# Side-chain changes in a minibinder against a Microbacteriaceae VOC family protein

The target was a VOC family protein from Microbacteriaceae, possibly a single domain of it: MRCHRAPTVLGSGQSEERDPLPVRTESQLGEPCWIDLETRDPARSIAFYGAFLGWRAVDTGADSGRYTMFFHGDAAVAGLTIQDPSGGNRDFWTTFLASDNVDETVQAANAAGATVFAPPQTIGDQGRLAVLTDPAGAAVGIWEAGFFAGFGADNEIGTPVWHELITRDFPAAIAFYEQVFGWTPIPLSDTTDFRYSTFGHDESMTGGVCNADAMLPEGVPSHWQVYIGVANVRAAAARVPELGGTVLREPWDSDFGTFAQIADATGAAFLLGQVQPEVS

The starting design was a 90-residue helical minibinder: MSRRERIRELLKRFLDKAEEIAAKFDTEDKDRKILALLIALGRWFYRMGVLSREAVLMYLRKFKEVVSKSKDPEIRERITRLAEELERKI

The two are predicted to dock like this:
Amino acid sequence: MRCHRAPTVLGSGQSEERDPLPVRTESQLGEPCWIDLETRDPARSIAFYGAFLGWRAVDTGADSGRYTMFFHGDAAVAGLTIQDPSGGNRDFWTTFLASDNVDETVQAANAAGATVFAPPQTIGDQGRLAVLTDPAGAAVGIWEAGFFAGFGADNEIGTPVWHELITRDFPAAIAFYEQVFGWTPIPLSDTTDFRYSTFGHDESMTGGVCNADAMLPEGVPSHWQVYIGVANVRAAAARVPELGGTVLREPWDSDFGTFAQIADATGAAFLLGQVQPEVS
Amino acid sequence: MSRRERIRELLKRFLDKAEEIAAKFDTEDKDRKILALLIALGRWFYRMGVLSREAVLMYLRKFKEVVSKSKDPEIRERITRLAEELERKI
């Protein structure tokens, strides 16, 4: 059993009380356990998420001071890594799935048709990571927890609420994540217009896989995307341009909720999902 | 009460009762694990406001389809009855 409940790792042992947000303490194999923003302009990224979501940025000192954590209240909700300005065309979010042994997971993934982009590497005493693309080309990270286990909170306003794989090869994706990550997908819909399976762990439902080959523009690869919960999607989306971001897809209502797609001030894309308040 | 608010209340009651039934089974039981995932999906619908009649009916149809394959008659009978009660009210 991994241990990942350590408020003292935040460097703020002065605080006696914390935000009442639910605290997530453990992750299962294949469960989305972390998201990380790779940015060429960390100051601008920090300013955007601080103003937009109330996220507080803390330089953890990890990786020689190049790693920042975002907090919602006292709960860690995302990381921020400085990317080489010459290395990429835009900033992006990466979804990380939990593993008990990143070396074994990468070996299994490679045997199942994945391509390893970043081989297993140790991050101090915090854990180990690797990055790969699944057989349909979607990039995804793998996190083996050491001291740091991932999200301190999720499924609340201001936190990640859904992790979604948009894939050009639905059967291959389902088979891969079942084989490598032990998923038990639940087919929600299997029609020509809407093929979607959900996945979860224990008593939590955390994400889905959508067949999007017919919907994705030519040349756009399979990819993971994250939904951040907000109280009012339309109001939140209206603030995005004022903060230097872009509304990529205007708010829409669907049978499955109210959503919008945005890019932050440095061009990293994510989605908004409207979260309903608890009813007593 | 709006239709959406009524569906939300009914869905919550369905999920609470389904969870009570599931809790009576061994945590390692395969039917319990699948039921827990279906309940978790419904909890997500509730939290995200996925409350259109069509979405909830699709969820309940999938729920009943999976439950009908259970070898435990209590799971089949009780959960199907709960799902059908909700279907009639929405």

All structures here were modeled, so every effect on binding should be read as a prediction rather than a measurement.

The binder's helix 2 lay across target strands and their adjoining loops. Its Leu37, Leu38, Ala40 and Leu41 covered a patch around the target's Ile186 and Met205, while Trp44, Arg47 and Met48 reached the area around Asn155, Val161 and Gln276. The binder's Phe45, the following loop and helix 3 gathered near the target's Asp255 and Phe256.

## Leu37Phe and Arg47Asp

With Leu37Phe and Arg47Asp together, predicted binding weakened sharply relative to the starting design. On helix 2, Leu37 had rested against the target's Thr184, Ile186, Gly200 and Met205, while Arg47 had touched Asn155 and shared a backbone hydrogen bond with Gln276. The mutant could not be placed reliably. Added bulk or the reversed charge could have been responsible, and both changes were dropped.

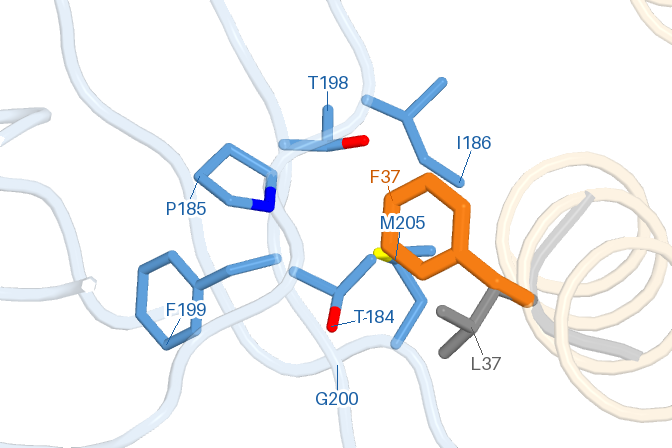
Leu37Phe, laid onto the earlier pose near Thr184, Ile186, Gly200 and Met205, with the old side chain gray, the new one orange and target residues blue. Throughout, dashed lines are the polar contacts of just the one model drawn; the text counts only contacts that most of the models share.

## Arg8Met

Predicted affinity after Arg8Met was essentially unchanged. Arg8, on helix 1, had hydrogen-bonded to the backbone of the target's Pro277, whereas methionine found no lasting partner. That bond appeared dispensable, though contacts also rearranged along helix 2. The starting design was retained.

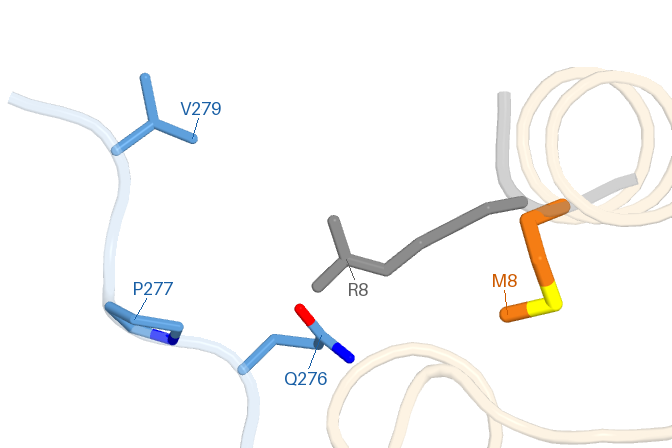
Arg8Met near the target's Gln276, Pro277 and Val279.

## Leu41Ala

Making Leu41Ala sent modeled binding down. Leu41, in the middle of helix 2, had pressed against the target's Thr198 and Met205, and the mutant had no dependable placement. A methyl group probably could not fill the space leucine had occupied, so Leu41 stayed.

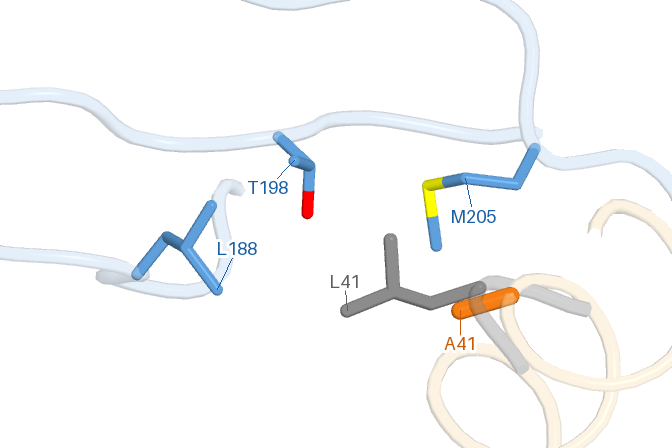
Leu41Ala beside the target's Leu188, Thr198 and Met205.

## Arg8Lys and Met48Ala

The Arg8Lys and Met48Ala mutant looked like a step backward in predicted binding. It replaced both the arginine bonded to the target's Pro277 and a helix 2 methionine nestled against Val161, Gly273 and Val275, leaving the pose uncertain. Since Arg8Met had been tolerated, the loss of Met48's nonpolar bulk was the likelier cause, although it was not tested alone. Neither change was kept.

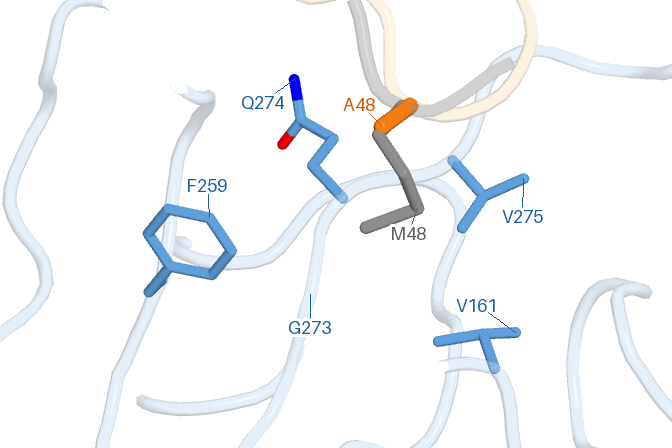
Met48Ala near the target's Val161, Phe259, Gly273 and Val275.

## Arg43Tyr and Tyr46His

Checked computationally, Arg43Tyr with Tyr46His looked like an upgrade. On helix 2, Arg43 had lacked a consistent target partner, and Tyr43 only grazed Met1. His46 settled against the target's Val279, which Tyr46 had merely brushed. The binder's Arg47 also gained contact with Val275, and Ser52 formed a backbone hydrogen bond with Asp255. This comparison could not divide the credit, and the double mutant became the best design so far.

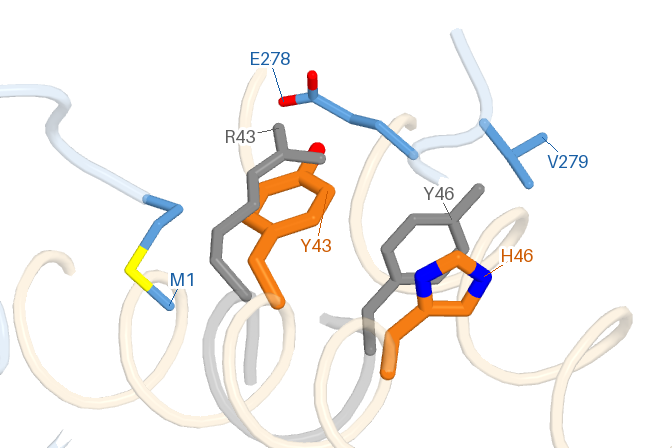
Arg43Tyr and Tyr46His with the target's Met1, Glu278 and Val279.

## Arg47Asn

The predicted effect of Arg47Asn on binding was strongly detrimental. In the best design so far, Arg47 formed a salt bridge with the target's Glu278, touched Val275 and hydrogen-bonded to the backbones of Asn155 and Gln276. The mutant had no credible pose. Asparagine, like the earlier aspartate, lacks the reach and positive charge that probably tied these loops to the binder. Arg47 stayed.

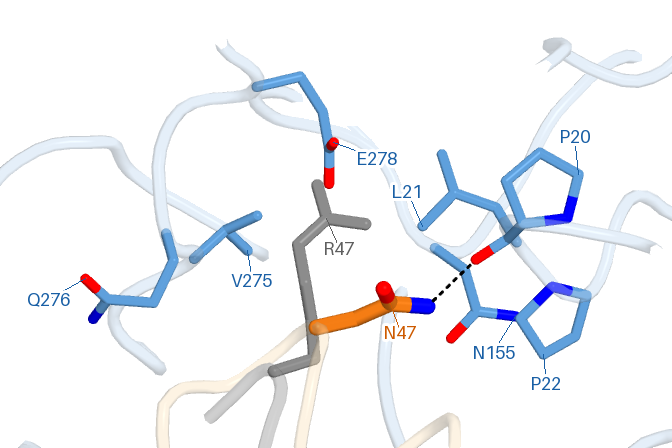
Arg47Asn among the target's Asn155, Val275, Gln276 and Glu278.

## Leu37Lys

For Leu37Lys, the computed call was weaker binding than in the best design so far. Lysine hydrogen-bonded to the target's Thr184 and still lay against Ile186 and Met205, but lost leucine's contact with Gly200. The new bond may not have repaid the cost of confining a long, charged side chain on a largely nonpolar patch. The change was discarded.

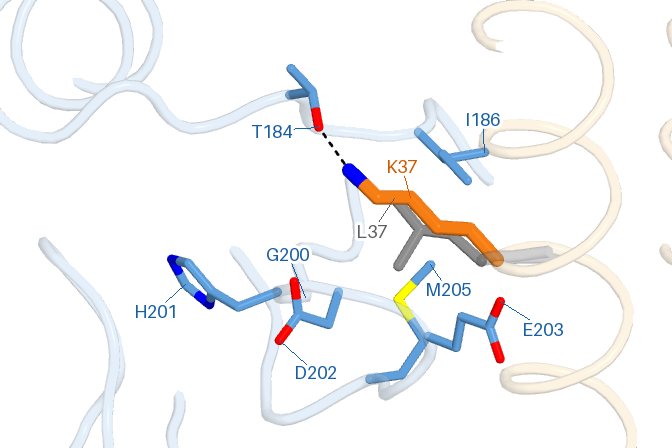
Leu37Lys near the target's Thr184, Ile186, Gly200 and Met205.

## Leu86Lys

Modeled affinity after Leu86Lys improved greatly. Leu86, on helix 4, had made no stable target contact, and lysine only skimmed Glu203, but the whole binder shifted. On helix 1, Arg3 met the target's Asp255, Arg6 formed a salt bridge with it, and Leu10 reached Leu188. The contacts of His46 with Val279 and Arg47 with Val275 were among those lost.

A positive charge plausibly suited the acidic loop around Glu203, though so faint a contact could not explain the gain alone. The new seating probably mattered more. This mutant became the best design so far.

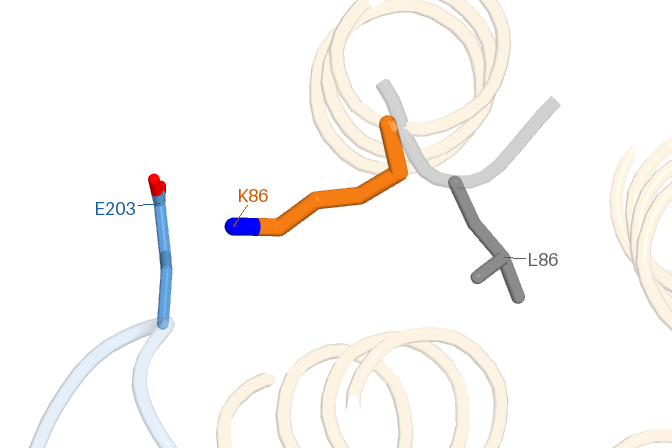
Leu86Lys near the target's Glu203, with the old binder laid onto the new pose.

## Ala40Ile

With Ala40Ile in the binder, predicted binding stayed put. Alanine on helix 2 had touched the target's Met205, and isoleucine added Glu203 and Ser204. However, the neighboring Leu41 lost Ile186 and Thr198, and Arg13 lost its hydrogen bond to the Pro187 backbone. Gains and losses may have canceled, and Ala40 was retained.

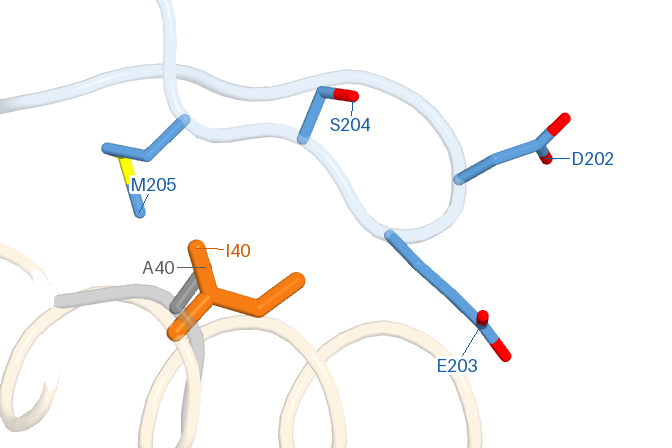
Ala40Ile beside the target's Glu203, Ser204 and Met205.

## Tyr43Arg

The Tyr43Arg mutant looked like a large step backward in modeled binding. In the current pose, Tyr43 lay against the target's Glu278 and hydrogen-bonded to it. The restored arginine held no target residue consistently, despite its complementary charge. The binder shifted, losing helix 1 contacts with Asp255 and Leu188. This single reversal suggested that tyrosine helped hold the newer pose, so it stayed.

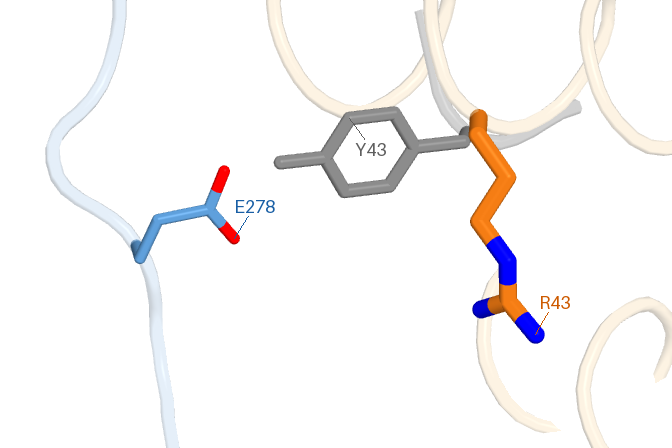
Tyr43Arg near the target's Glu278.

## Val50Glu

Checked in the model, Val50Glu looked like a severe downgrade. Val50, in the loop after helix 2, had leaned on the target's Phe256, while glutamate touched Gly257 instead. The binder's Met48 also lost Val275, and Lys89 lost its close fit with Glu278. Trading a nonpolar contact for a negative charge near Asp255 was the probable cost. The change was dropped.

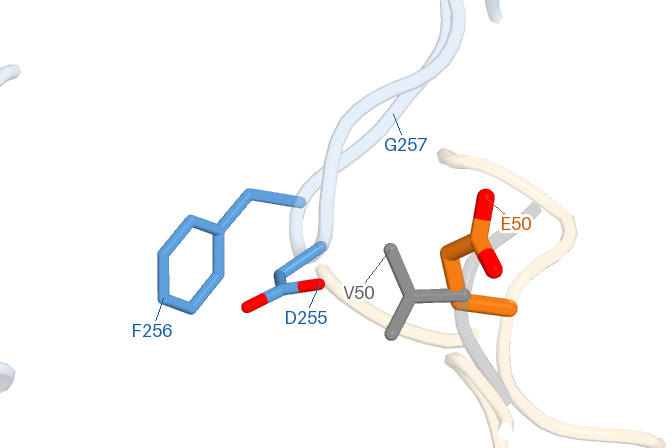
Val50Glu beside the target's Asp255, Phe256 and Gly257.

## Leu37Asn

The computed effect of Leu37Asn on binding was favorable. Asparagine kept leucine's contacts with the target's Gly200 and Met205 but gave up Ile186, and the binder's Leu41 lost Ile186 and Thr198. These contacts did not explain the gain. Set beside the earlier lysine mutant, the result hinted that a compact, uncharged polar group suited the spot. This became the best design so far.

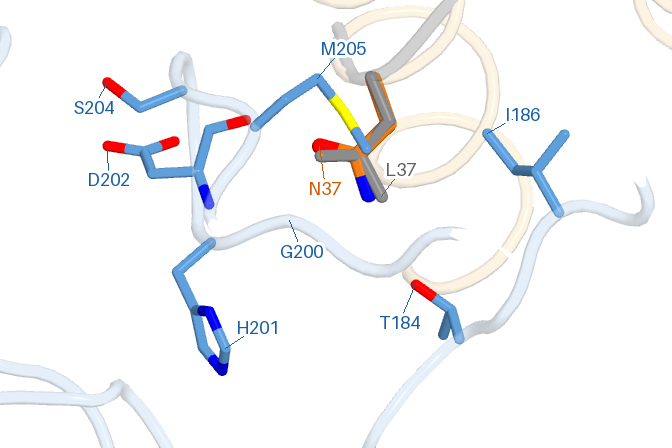
Leu37Asn near the target's Ile186, Gly200 and Met205.

## Ala40Arg

For Ala40Arg, predicted binding weakened relative to the best design so far. Arginine kept alanine's contacts with the target's Ser204 and Met205 and added hydrogen bonds to the backbones of His201 and Asp202. On helix 4, however, Arg78 lost its salt bridge with Asp202 and Leu82 lost Glu203. Unlike the shorter isoleucine, arginine may have competed with that helix for the same loop. Ala40 stayed.

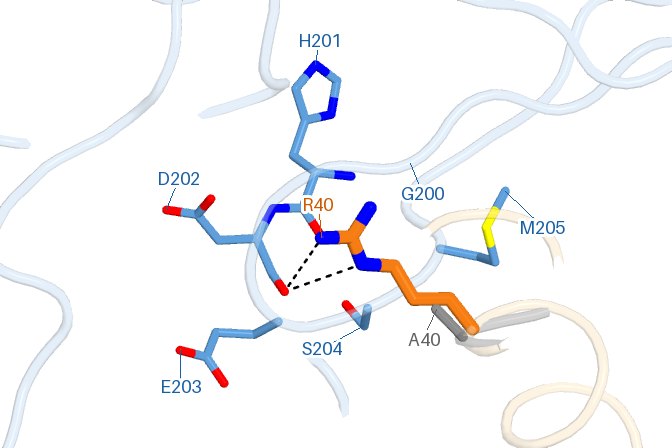
Ala40Arg along the target's His201, Asp202, Ser204 and Met205.

## Ile7Met

Expected affinity after Ile7Met was about the same. Ile7, on helix 1, had sat against the target's Asp255 and Phe256, which methionine touched only lightly. The binder's Arg3 gained a salt bridge with Asp255 and a hydrogen bond to the Asp253 backbone, perhaps compensating. The change was not carried forward.

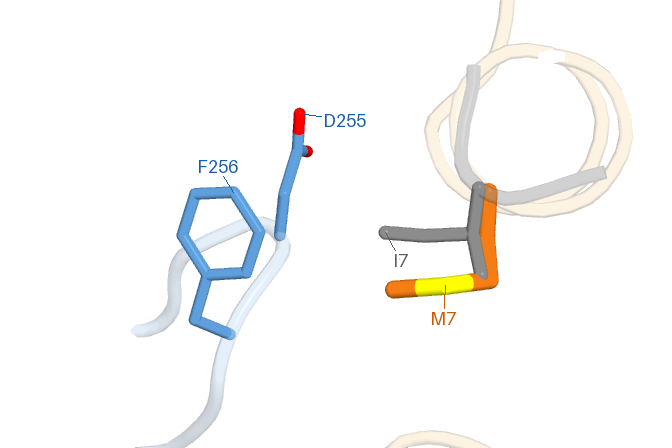
Ile7Met beside the target's Asp255 and Phe256.

## Leu38Glu

Making Leu38Glu sent predicted binding down steeply. Leu38, on helix 2, had covered the target's Ile186, but glutamate scarcely met it. Nearby, the binder's Phe14 lost Leu188, Asn37 lost Met205 and Ala40 lost Ser204. A carboxylate was probably a poor partner for this hydrophobic strand surface, and Leu38 was retained.

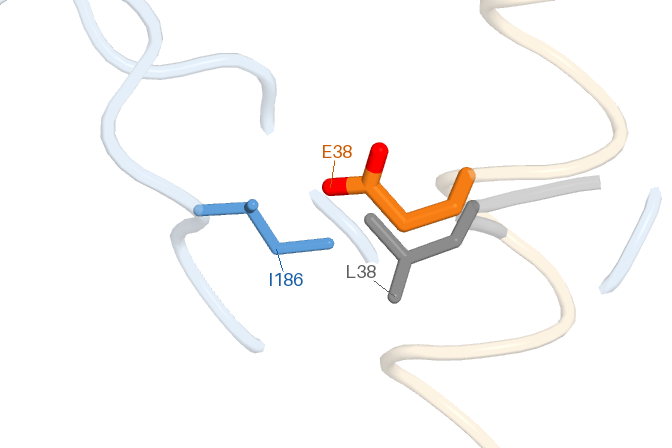
Leu38Glu next to the target's Ile186.

## Asn37His

The Asn37His mutant looked like a wash in modeled binding. Histidine kept asparagine's contacts with the target's Gly200 and Met205 and reached Ile186, while the binder's Arg78 lost its salt bridge with Asp202. The position evidently had room for a polar ring, so small size alone was unlikely to explain asparagine's advantage over leucine. Asn37 stayed.

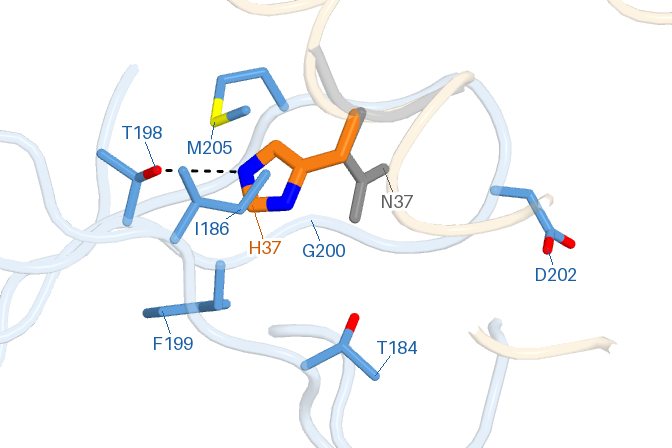
Asn37His near the target's Ile186, Gly200 and Met205.

## The best design and what the target favors

The best design overall carried Leu37Asn, Arg43Tyr, Tyr46His and Leu86Lys. It was predicted to bind far better than the start, with a confidently modeled interface: MSRRERIRELLKRFLDKAEEIAAKFDTEDKDRKILANLIALGYWFHRMGVLSREAVLMYLRKFKEVVSKSKDPEIRERITRLAEEKERKI

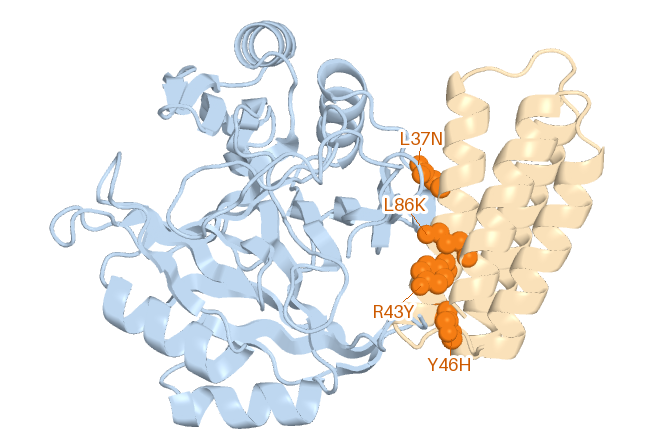
The final complex, with the target pale blue, the binder pale orange and side chains that differ from the start as orange spheres.

The predictions favored a nonpolar center, with binder Leu38 on the target's Ile186, Leu41 on Met205 and Val50 on Phe256. Met48, against Phe259, probably belonged to this group, though it was changed only in a pair. Binder Leu10, Phe14, Trp44 and Phe45 covered the target's Leu188, Val161, Trp162 and Phe256 but were never varied.

Around that center, the models favored positive and hydrogen-bonding side chains facing acidic loops. Binder Arg47 formed salt bridges with the target's Glu156 and Glu278, and Tyr43 hydrogen-bonded to Glu278. Lys86 bonded to the Glu203 backbone in the final model, with Arg78 and Arg81 pairing with Asp202 and Glu203. On helix 1, Arg6 paired with Asp255. Binder position 37 did best with asparagine or histidine, and position 40 accepted alanine or isoleucine.

The predictions argued against glutamate at binder positions 38 and 50, alanine at 41 and a short replacement for Arg47. Positive charge was not welcome everywhere either: lysine at 37 and arginine at 40 or 43 were all disfavored. An added hydrogen bond or contact did not guarantee a predicted gain, so each change had to be judged by how the whole binder sat afterward.